# Side-chain swaps in a nanobody against a DUF4325 protein

The target, a DUF4325 domain-containing protein from Burkholderiales: MSQTVIDFGKLEGPVFTGRPRGEQLRTKLGVDALDESDQVVEVKIPDTTYSVSSSFVLGLFGKSVVHAGSKQAFYEKFHFQTSQLFRDVVDTCVTRALQNKTLFDH

The starting nanobody: QVQLQESGGGLVQAGGSLRVSCAASGRAVDDYVIAWFRQAPGKEREFLAAMNLGILEIYGDSVRGRFTISRDYAKNSVDLQLDGLRPEDTAVYYCAAAGRLNPKNMEAAVDYWGQGTQVTVSS

The predicted pose of the binder on its target:
Amino acid sequence: MSQTVIDFGKLEGPVFTGRPRGEQLRTKLGVDALDESDQVVEVKIPDTTYSVSSSFVLGLFGKSVVHAGSKQAFYEKFHFQTSQLFRDVVDTCVTRALQNKTLFDH
Amino acid sequence: QVQLQESGGGLVQAGGSLRVSCAASGRAVDDYVIAWFRQAPGKEREFLAAMNLGILEIYGDSVRGRFTISRDYAKNSVDLQLDGLRPEDTAVYYCAAAGRLNPKNMEAAVDYWGQGTQVTVSS
């Protein structure tokens, strides 16, 4: 059984904002490679996190949403273990990414 | 160029635990995706787990919740905790470093191999 875990609790700082910061983290973690794989990814956002903006989530996972092609397919691959508040932030990101896929075009 | 140094192997009774550590000389371990593999005599090398940035963890199909990868900042190492060891876990355990993640085939992405540390589990 293969599994991948991304744990925000191991990132510096309790505040995660900015699309460029999300994009930088995406590149360093290799999330593009995860998108191309059959891996199911568990994403942990712990209680100690004060803030995660939809722009940060868009930078980190927005291309993954577009790659998945639907909200359902995205969440079947990326399992968020977080509060409803932060799940709503992710939902906002997912909706935005699917409504305007040109955000990730060249 | 990086040299990888494994430590923590040894002889342990079945049901026991060991912690193997991987340190890099000349570079920080966080410059690489650090992976653990093992190879028993007469068997293919198998992927166990990998860590990127101390944040992302990948576990291979052979790991069944008994092995945990972690970043040890005090030792500047990437460790693999081996719990519930069985005689069939007897193998040479290798640390490896890759410049990038390859979740489909971590072995293909490896740039540098350690020399390995022996883990022997007695019945």

Numbering runs sequentially along each chain, not by an antibody scheme. The binder's CDR2 loop pairs with a target strand through backbone hydrogen bonds to Gln3, Val5 and Asp7, and reaches the target's helical residues Lys10, Leu11, Lys28 and Leu29. CDR3 rests against target Ala33, Leu34, Glu36 and Ser37.

All structures and binding outcomes here are computed, not measured. Each candidate is made from the current lead, initially the starting nanobody, and compared with it.

## Ile55Tyr/Leu56Gln/Glu57Pro

Binder Ile55 touches target Lys10 and Leu11, and Leu56 touches target Thr4, Ile6 and Leu29. Binder Glu57 pairs with target Val5 and forms a salt bridge with Lys10. Would this candidate beat the current lead?

Probably not; it is predicted to fall far short, with no reliable pose. Proline lacks an amide hydrogen and may disrupt strand pairing.

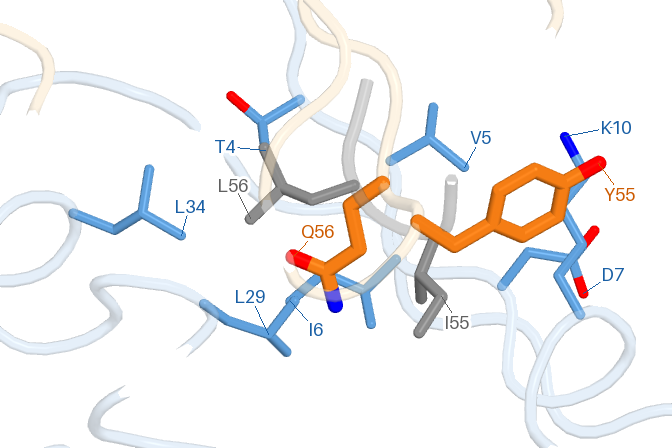
Ile55Tyr/Leu56Gln overlaid on the earlier pose, with old side chains gray, new ones orange, and target residues including Ile6, Lys10 and Leu29 blue. The close-ups each come from a single predicted structure, whose polar contacts are dashed; only those that persist from model to model count as bonds in the text.

## Leu53Arg/Tyr59Asn

Binder Leu53 lies against target Lys28 and Leu29, while Tyr59 pairs with target Gln3. Do these swaps make the binder stick better?

No, predicted binding is much worse, and no clear complex emerges. Arginine may be repelled by target Lys28.

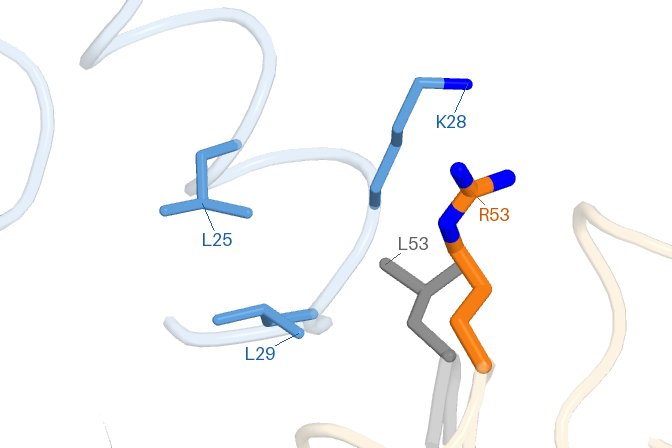
Leu53Arg beside target Leu25, Lys28 and Leu29.

## Leu53Ile/Gly54Pro/Leu56Tyr

Both binder leucines touch target Leu29, and Gly54 grazes target Lys10. How does binding shift, if at all?

It shifts sharply downward in the prediction, leaving the pose uncertain. Proline could distort the loop, or tyrosine could crowd the site.

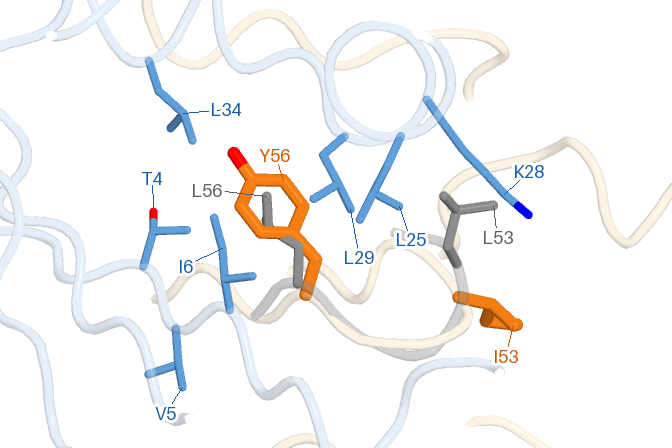
Leu53Ile/Leu56Tyr near target Ile6, Lys28 and Leu29.

## Ile55Asn/Leu101Met

Binder Ile55 pairs with target Asp7 and covers Lys10 and Leu11; in CDR3, Leu101 meets target Leu34. If built, would this candidate outdo the lead?

Probably not; it is expected to be far weaker and cannot be placed confidently. Polar asparagine may suit the greasy surface of target Leu11 poorly.

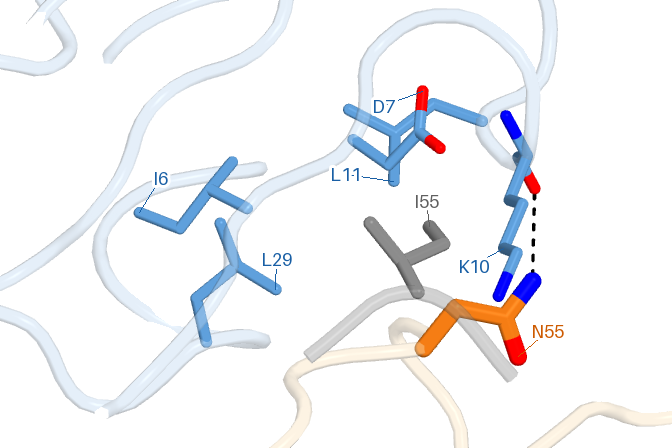
Ile55Asn near target Asp7, Lys10 and Leu11.

## Leu53Arg/Lys104Gly

Binder Leu53 contacts target Lys28 and Leu29. Binder Lys104 bonds to the backbone of target Glu36 and touches Ser37. Does this pair improve the grip?

No, modelled binding worsens greatly. Arg53 touches only target Lys28, and Gly104 has no lasting contact. Binder Arg64 gains target Gln3, but Asn52 and Ile55 lose their bonds to target Lys28 and Asp7, suggesting that CDR2 is unsettled.

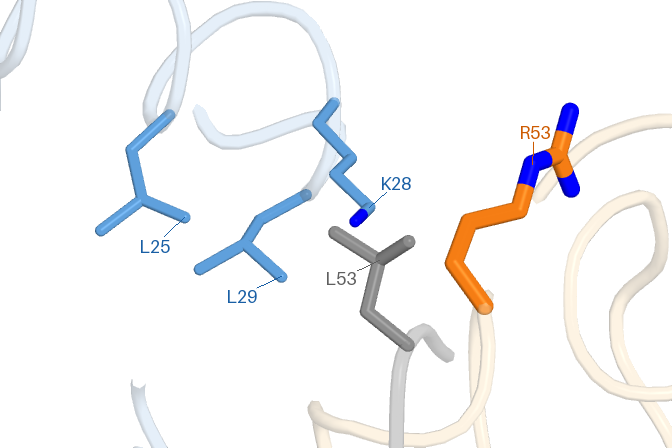
Leu53Arg with target Leu25, Lys28 and Leu29.

## Glu57Asn/Ile58Leu/Pro103Arg

Binder Glu57 engages target Val5 and Lys10, Ile58 touches target Thr4, and Pro103 sits on target Ala33, Leu34 and Ser37. Which way does binding move?

Far downward, by computation, with no dependable pose. Losing the salt bridge and putting a charge on a partly nonpolar patch may both contribute.

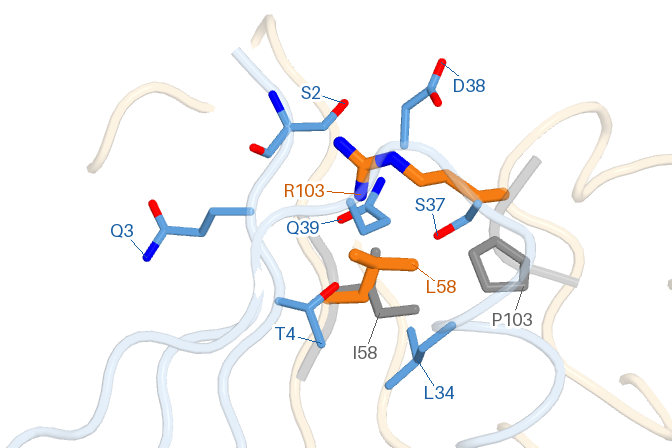
Ile58Leu/Pro103Arg overlaid on the earlier pose, near target Thr4, Leu34 and Ser37.

## Leu53Pro/Tyr59Trp

Binder Leu53 leans on target Lys28 and Leu29, and Tyr59 bonds to target Gln3. Would this candidate overtake the lead?

Probably not; predicted binding is far poorer and the pose unresolved. Proline may bend CDR2 unfavorably, though the bulky tryptophan could also matter.

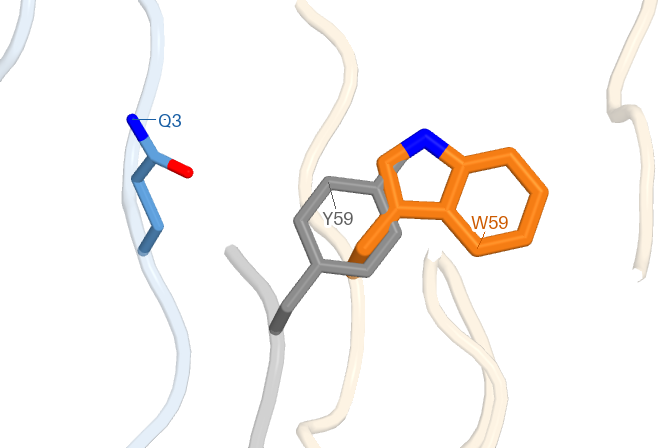
Tyr59Trp beside target Gln3.

## Ile55Tyr/Ile58Val

Binder Ile55 rests on target Lys10 and Leu11, and Ile58 on target Thr4. Do these swaps tighten binding?

No, it is predicted to weaken greatly, without a trustworthy pose. Valine removes just one carbon, so the large ring at 55 seems the likelier cause.

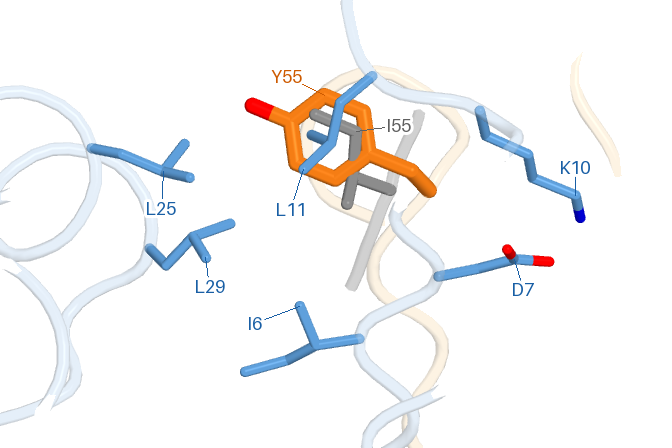
Ile55Tyr among target Lys10, Leu11 and Leu29.

## Val33Ile/Asn52Val/Gly99Arg

Binder Asn52 hydrogen-bonds to the backbone of target Lys28 and Leu29; binder Val33 and Gly99 make no stable contact. What happens to binding?

Computed binding drops steeply, and the placement is uncertain. Valine's side chain cannot form hydrogen bonds, which may explain part of the loss.

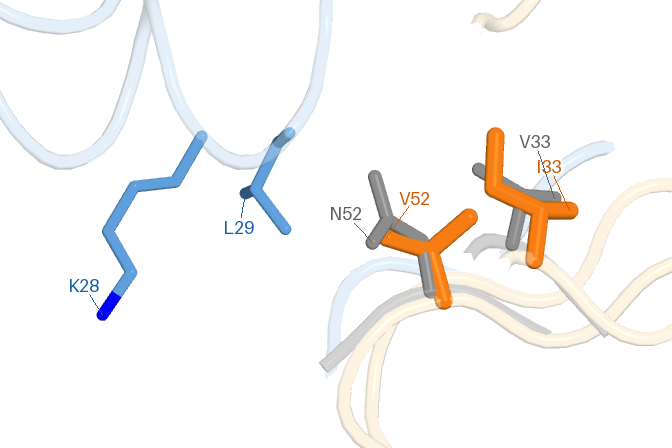
Val33Ile/Asn52Val with target Lys28 and Leu29.

## Asn52Lys/Leu53Met/Ile55Val

Binder Asn52 and Leu53 both engage target Lys28 and Leu29, while Ile55 meets target Asp7, Lys10 and Leu11. Would this candidate beat the lead?

Most likely, yes; it is predicted to bind better and becomes the current lead. Lys52 bonds to the backbone of target Lys28, Met53 preserves the leucine's contacts, and Val55 keeps the isoleucine's while adding target Leu29. Binder Leu101 gains target Ala33, although Leu56 leaves target Leu29 and Glu57 loses its salt bridge. A smaller residue at 55 with flexible neighbors may seat the loop better, but no swap can be credited alone.

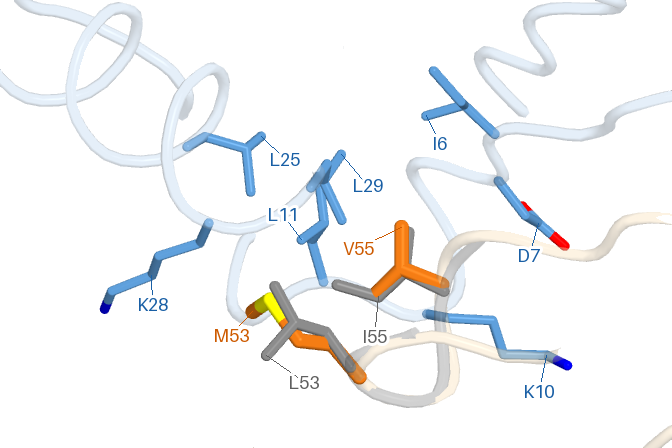
Leu53Met/Ile55Val near target Lys10, Leu11, Lys28 and Leu29.

## Gly54Asn/Tyr59Asn

Binder Gly54 brushes target Lys10, and Tyr59 pairs with target Gln3. Do two asparagines help the binder stick?

No, predicted binding is worse. Both contacts persist and binder Leu56 regains target Leu29, so the contacts do not explain the decline.

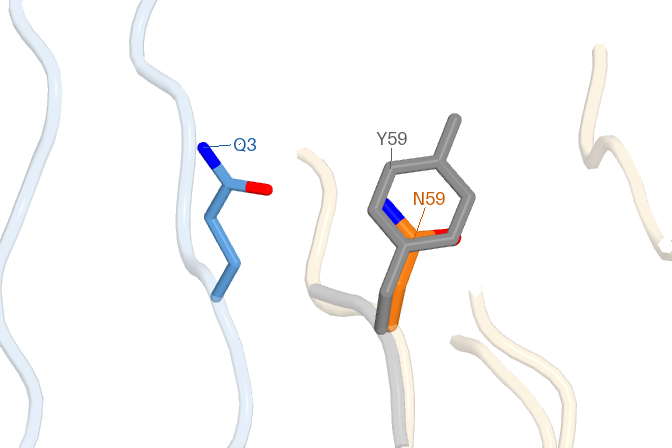
Tyr59Asn beside target Gln3.

## Gly54Ala/Met106Phe

Binder Gly54 only skims target Lys10, and binder Met106 has no persistent target contact. How does binding shift, if at all?

It shifts upward in the prediction, and both swaps are carried forward. Neither residue adds a contact, and binder Leu56 loses target Ile6, so the contacts offer no explanation. The swaps might instead steady the binder's own loops.

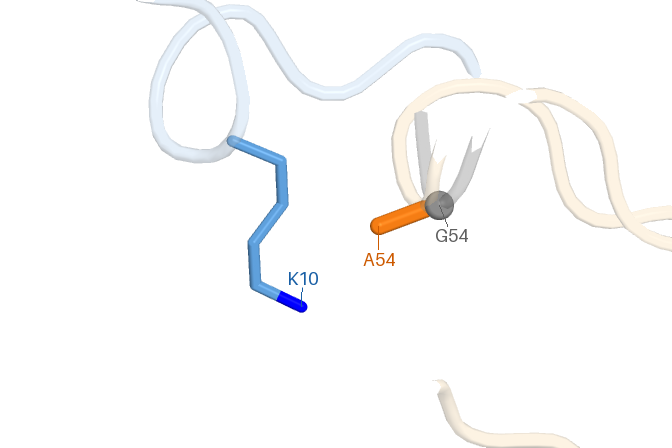
Gly54Ala beside target Lys10.

## Ala28Ser/Pro103Met

Binder Ala28, in CDR1, makes no regular contact; Pro103 now touches target Ala33, Leu34, Ser37 and Gln39. If built, would this candidate surpass the lead?

Most likely, yes; modelled binding improves, making it the current lead. Met103 touches the same residues, and binder Ser28 stays unengaged. Flexible methionine may fit this patch more closely, though its effect is not isolated.

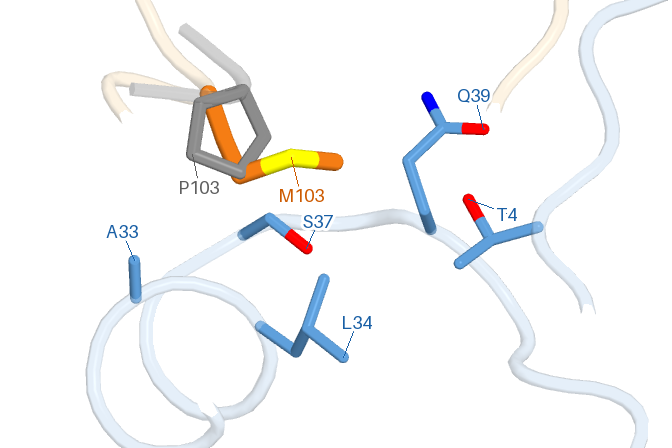
Pro103Met against target Ala33, Leu34, Ser37 and Gln39.

## Ser28Ile/Val55Ile/Met103Phe

Binder Ser28 lacks a steady partner, Val55 touches target Lys10, Leu11 and Leu29, and Met103 covers the patch around target Leu34. Do larger side chains hold better?

No, predicted binding is much worse. The new residues keep the same partners, but binder Leu101 loses target Leu34, and Leu56 loses target Leu29, a contact the lead has recovered. Extra bulk may displace these neighbors.

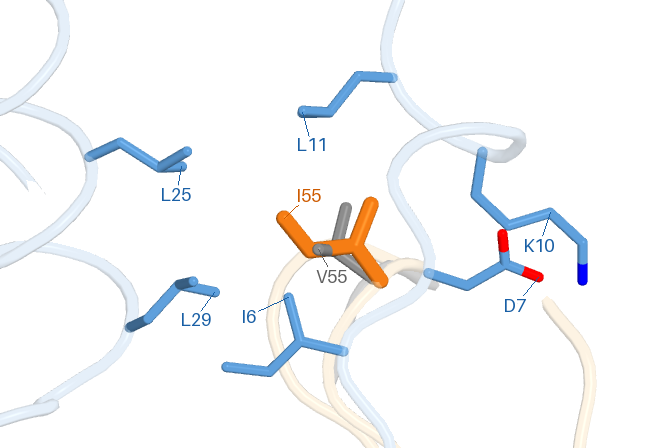
Val55Ile among target Lys10, Leu11 and Leu29.

## Leu56Phe/Tyr59Leu/Leu101Thr

Binder Leu56 touches target Leu29, Tyr59 pairs with and rests on target Gln3, and Leu101 contacts target Ala33 and Leu34. Where does binding go?

Far downward in the model, with no convincing pose. Phenylalanine may be too large, and threonine too small and polar, to replace these leucines.

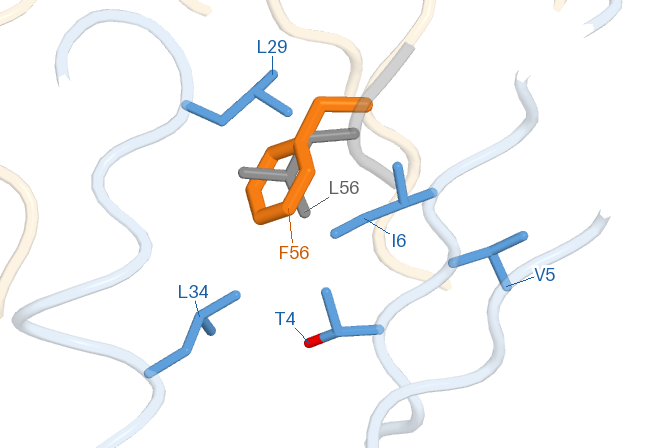
Leu56Phe near target Ile6, Leu29 and Leu34.

## Lys52Ala/Met103Pro

Binder Lys52 bonds to target Lys28 and touches Leu29; binder Met103 spans the patch around target Leu34. Would this candidate outperform the lead?

Probably not; it is predicted to trail badly, with no settled pose. Earlier leads tolerate Pro103, so losing the hydrogen-bonding side chain at 52 is the stronger suspect.

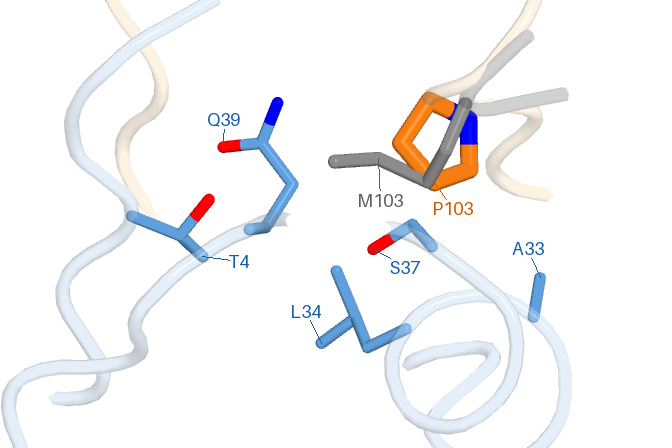
Met103Pro near target Ala33, Leu34, Ser37 and Gln39.

## Leu56Ile/Ile58Tyr/Tyr59His

These binder residues touch target Leu29, Thr4 and Gln3, respectively. Do the swaps strengthen binding?

No, computed binding is far weaker and the complex poorly defined. Reshaping several side chains along the paired strand may spoil its fit.

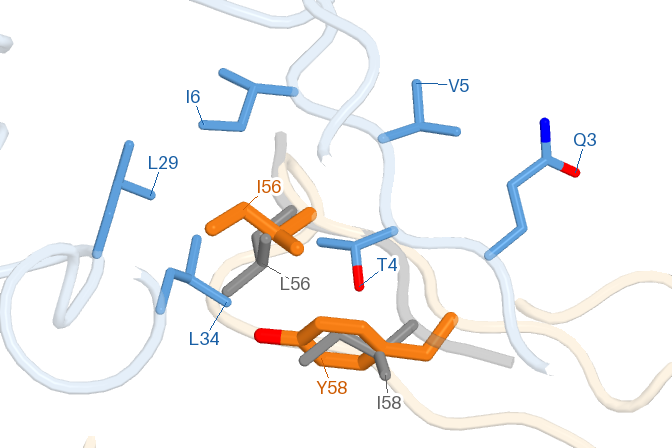
Leu56Ile/Ile58Tyr near target Thr4, Ile6 and Leu29.

## Val55Tyr/Glu57Gln

Binder Val55 and Glu57 pair with target Asp7 and Val5, with the valine tucked against target Lys10, Leu11 and Leu29. How does binding respond?

It falls sharply in the prediction, leaving no reliable pose. Every candidate with Tyr55 fares badly, which suggests crowding, although each carries other swaps.

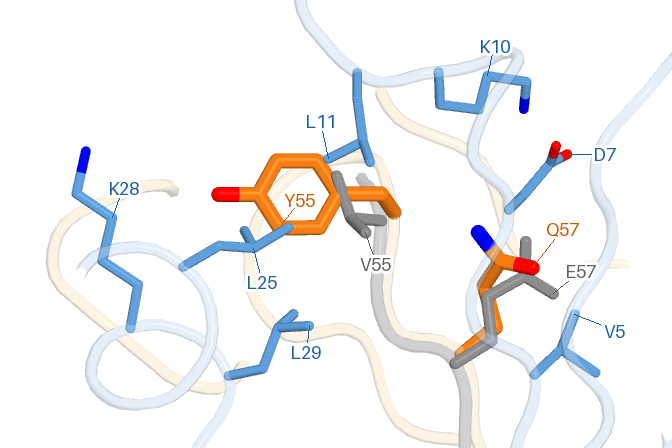
Val55Tyr/Glu57Gln near target Val5, Asp7, Lys10 and Leu11.

## What this target wants from a binder

The best design carries Ala28Ser/Asn52Lys/Leu53Met/Gly54Ala/Ile55Val/Pro103Met/Met106Phe. It has a confidently modelled interface and is predicted to bind far better than the start.

Its sequence: QVQLQESGGGLVQAGGSLRVSCAASGRSVDDYVIAWFRQAPGKEREFLAAMKMAVLEIYGDSVRGRFTISRDYAKNSVDLQLDGLRPEDTAVYYCAAAGRLNMKNFEAAVDYWGQGTQVTVSS

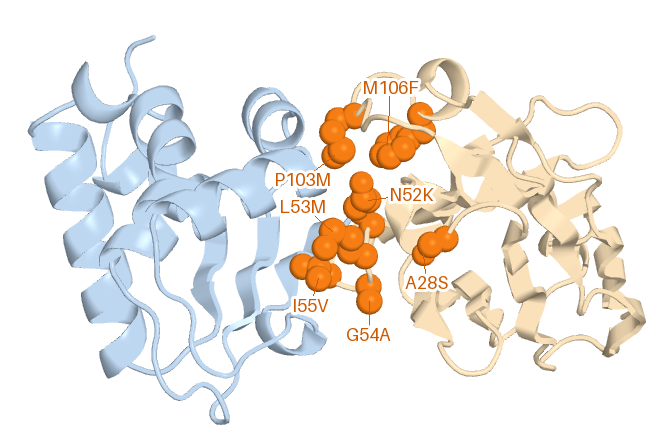
The final complex, with the target pale blue, the binder pale orange, and side chains that differ from the start as orange spheres.

The predictions favor a CDR2 whose backbone at 55, 57 and 59 pairs with target Asp7, Val5 and Gln3. Around that strand they favor a hydrogen-bond donor such as Lys52 and an uncharged, flexible Met53 by target Lys28, a small Ala54, and a compact Val55 against target Leu11 and Leu29. Binder Leu56, Glu57, Ile58 and Tyr59 are retained, as is framework Asp61 at the target's N-terminus, though the salt bridge to target Lys10 appears dispensable. In CDR3, they favor nonpolar Leu101 and Met103 over target Ala33 and Leu34.

The predictions disfavor candidates with proline in CDR2, aromatic rings at 55 or 56, arginine at 53, or a nonpolar side chain at 52. Because the swaps always come in groups, each of these preferences remains an inference.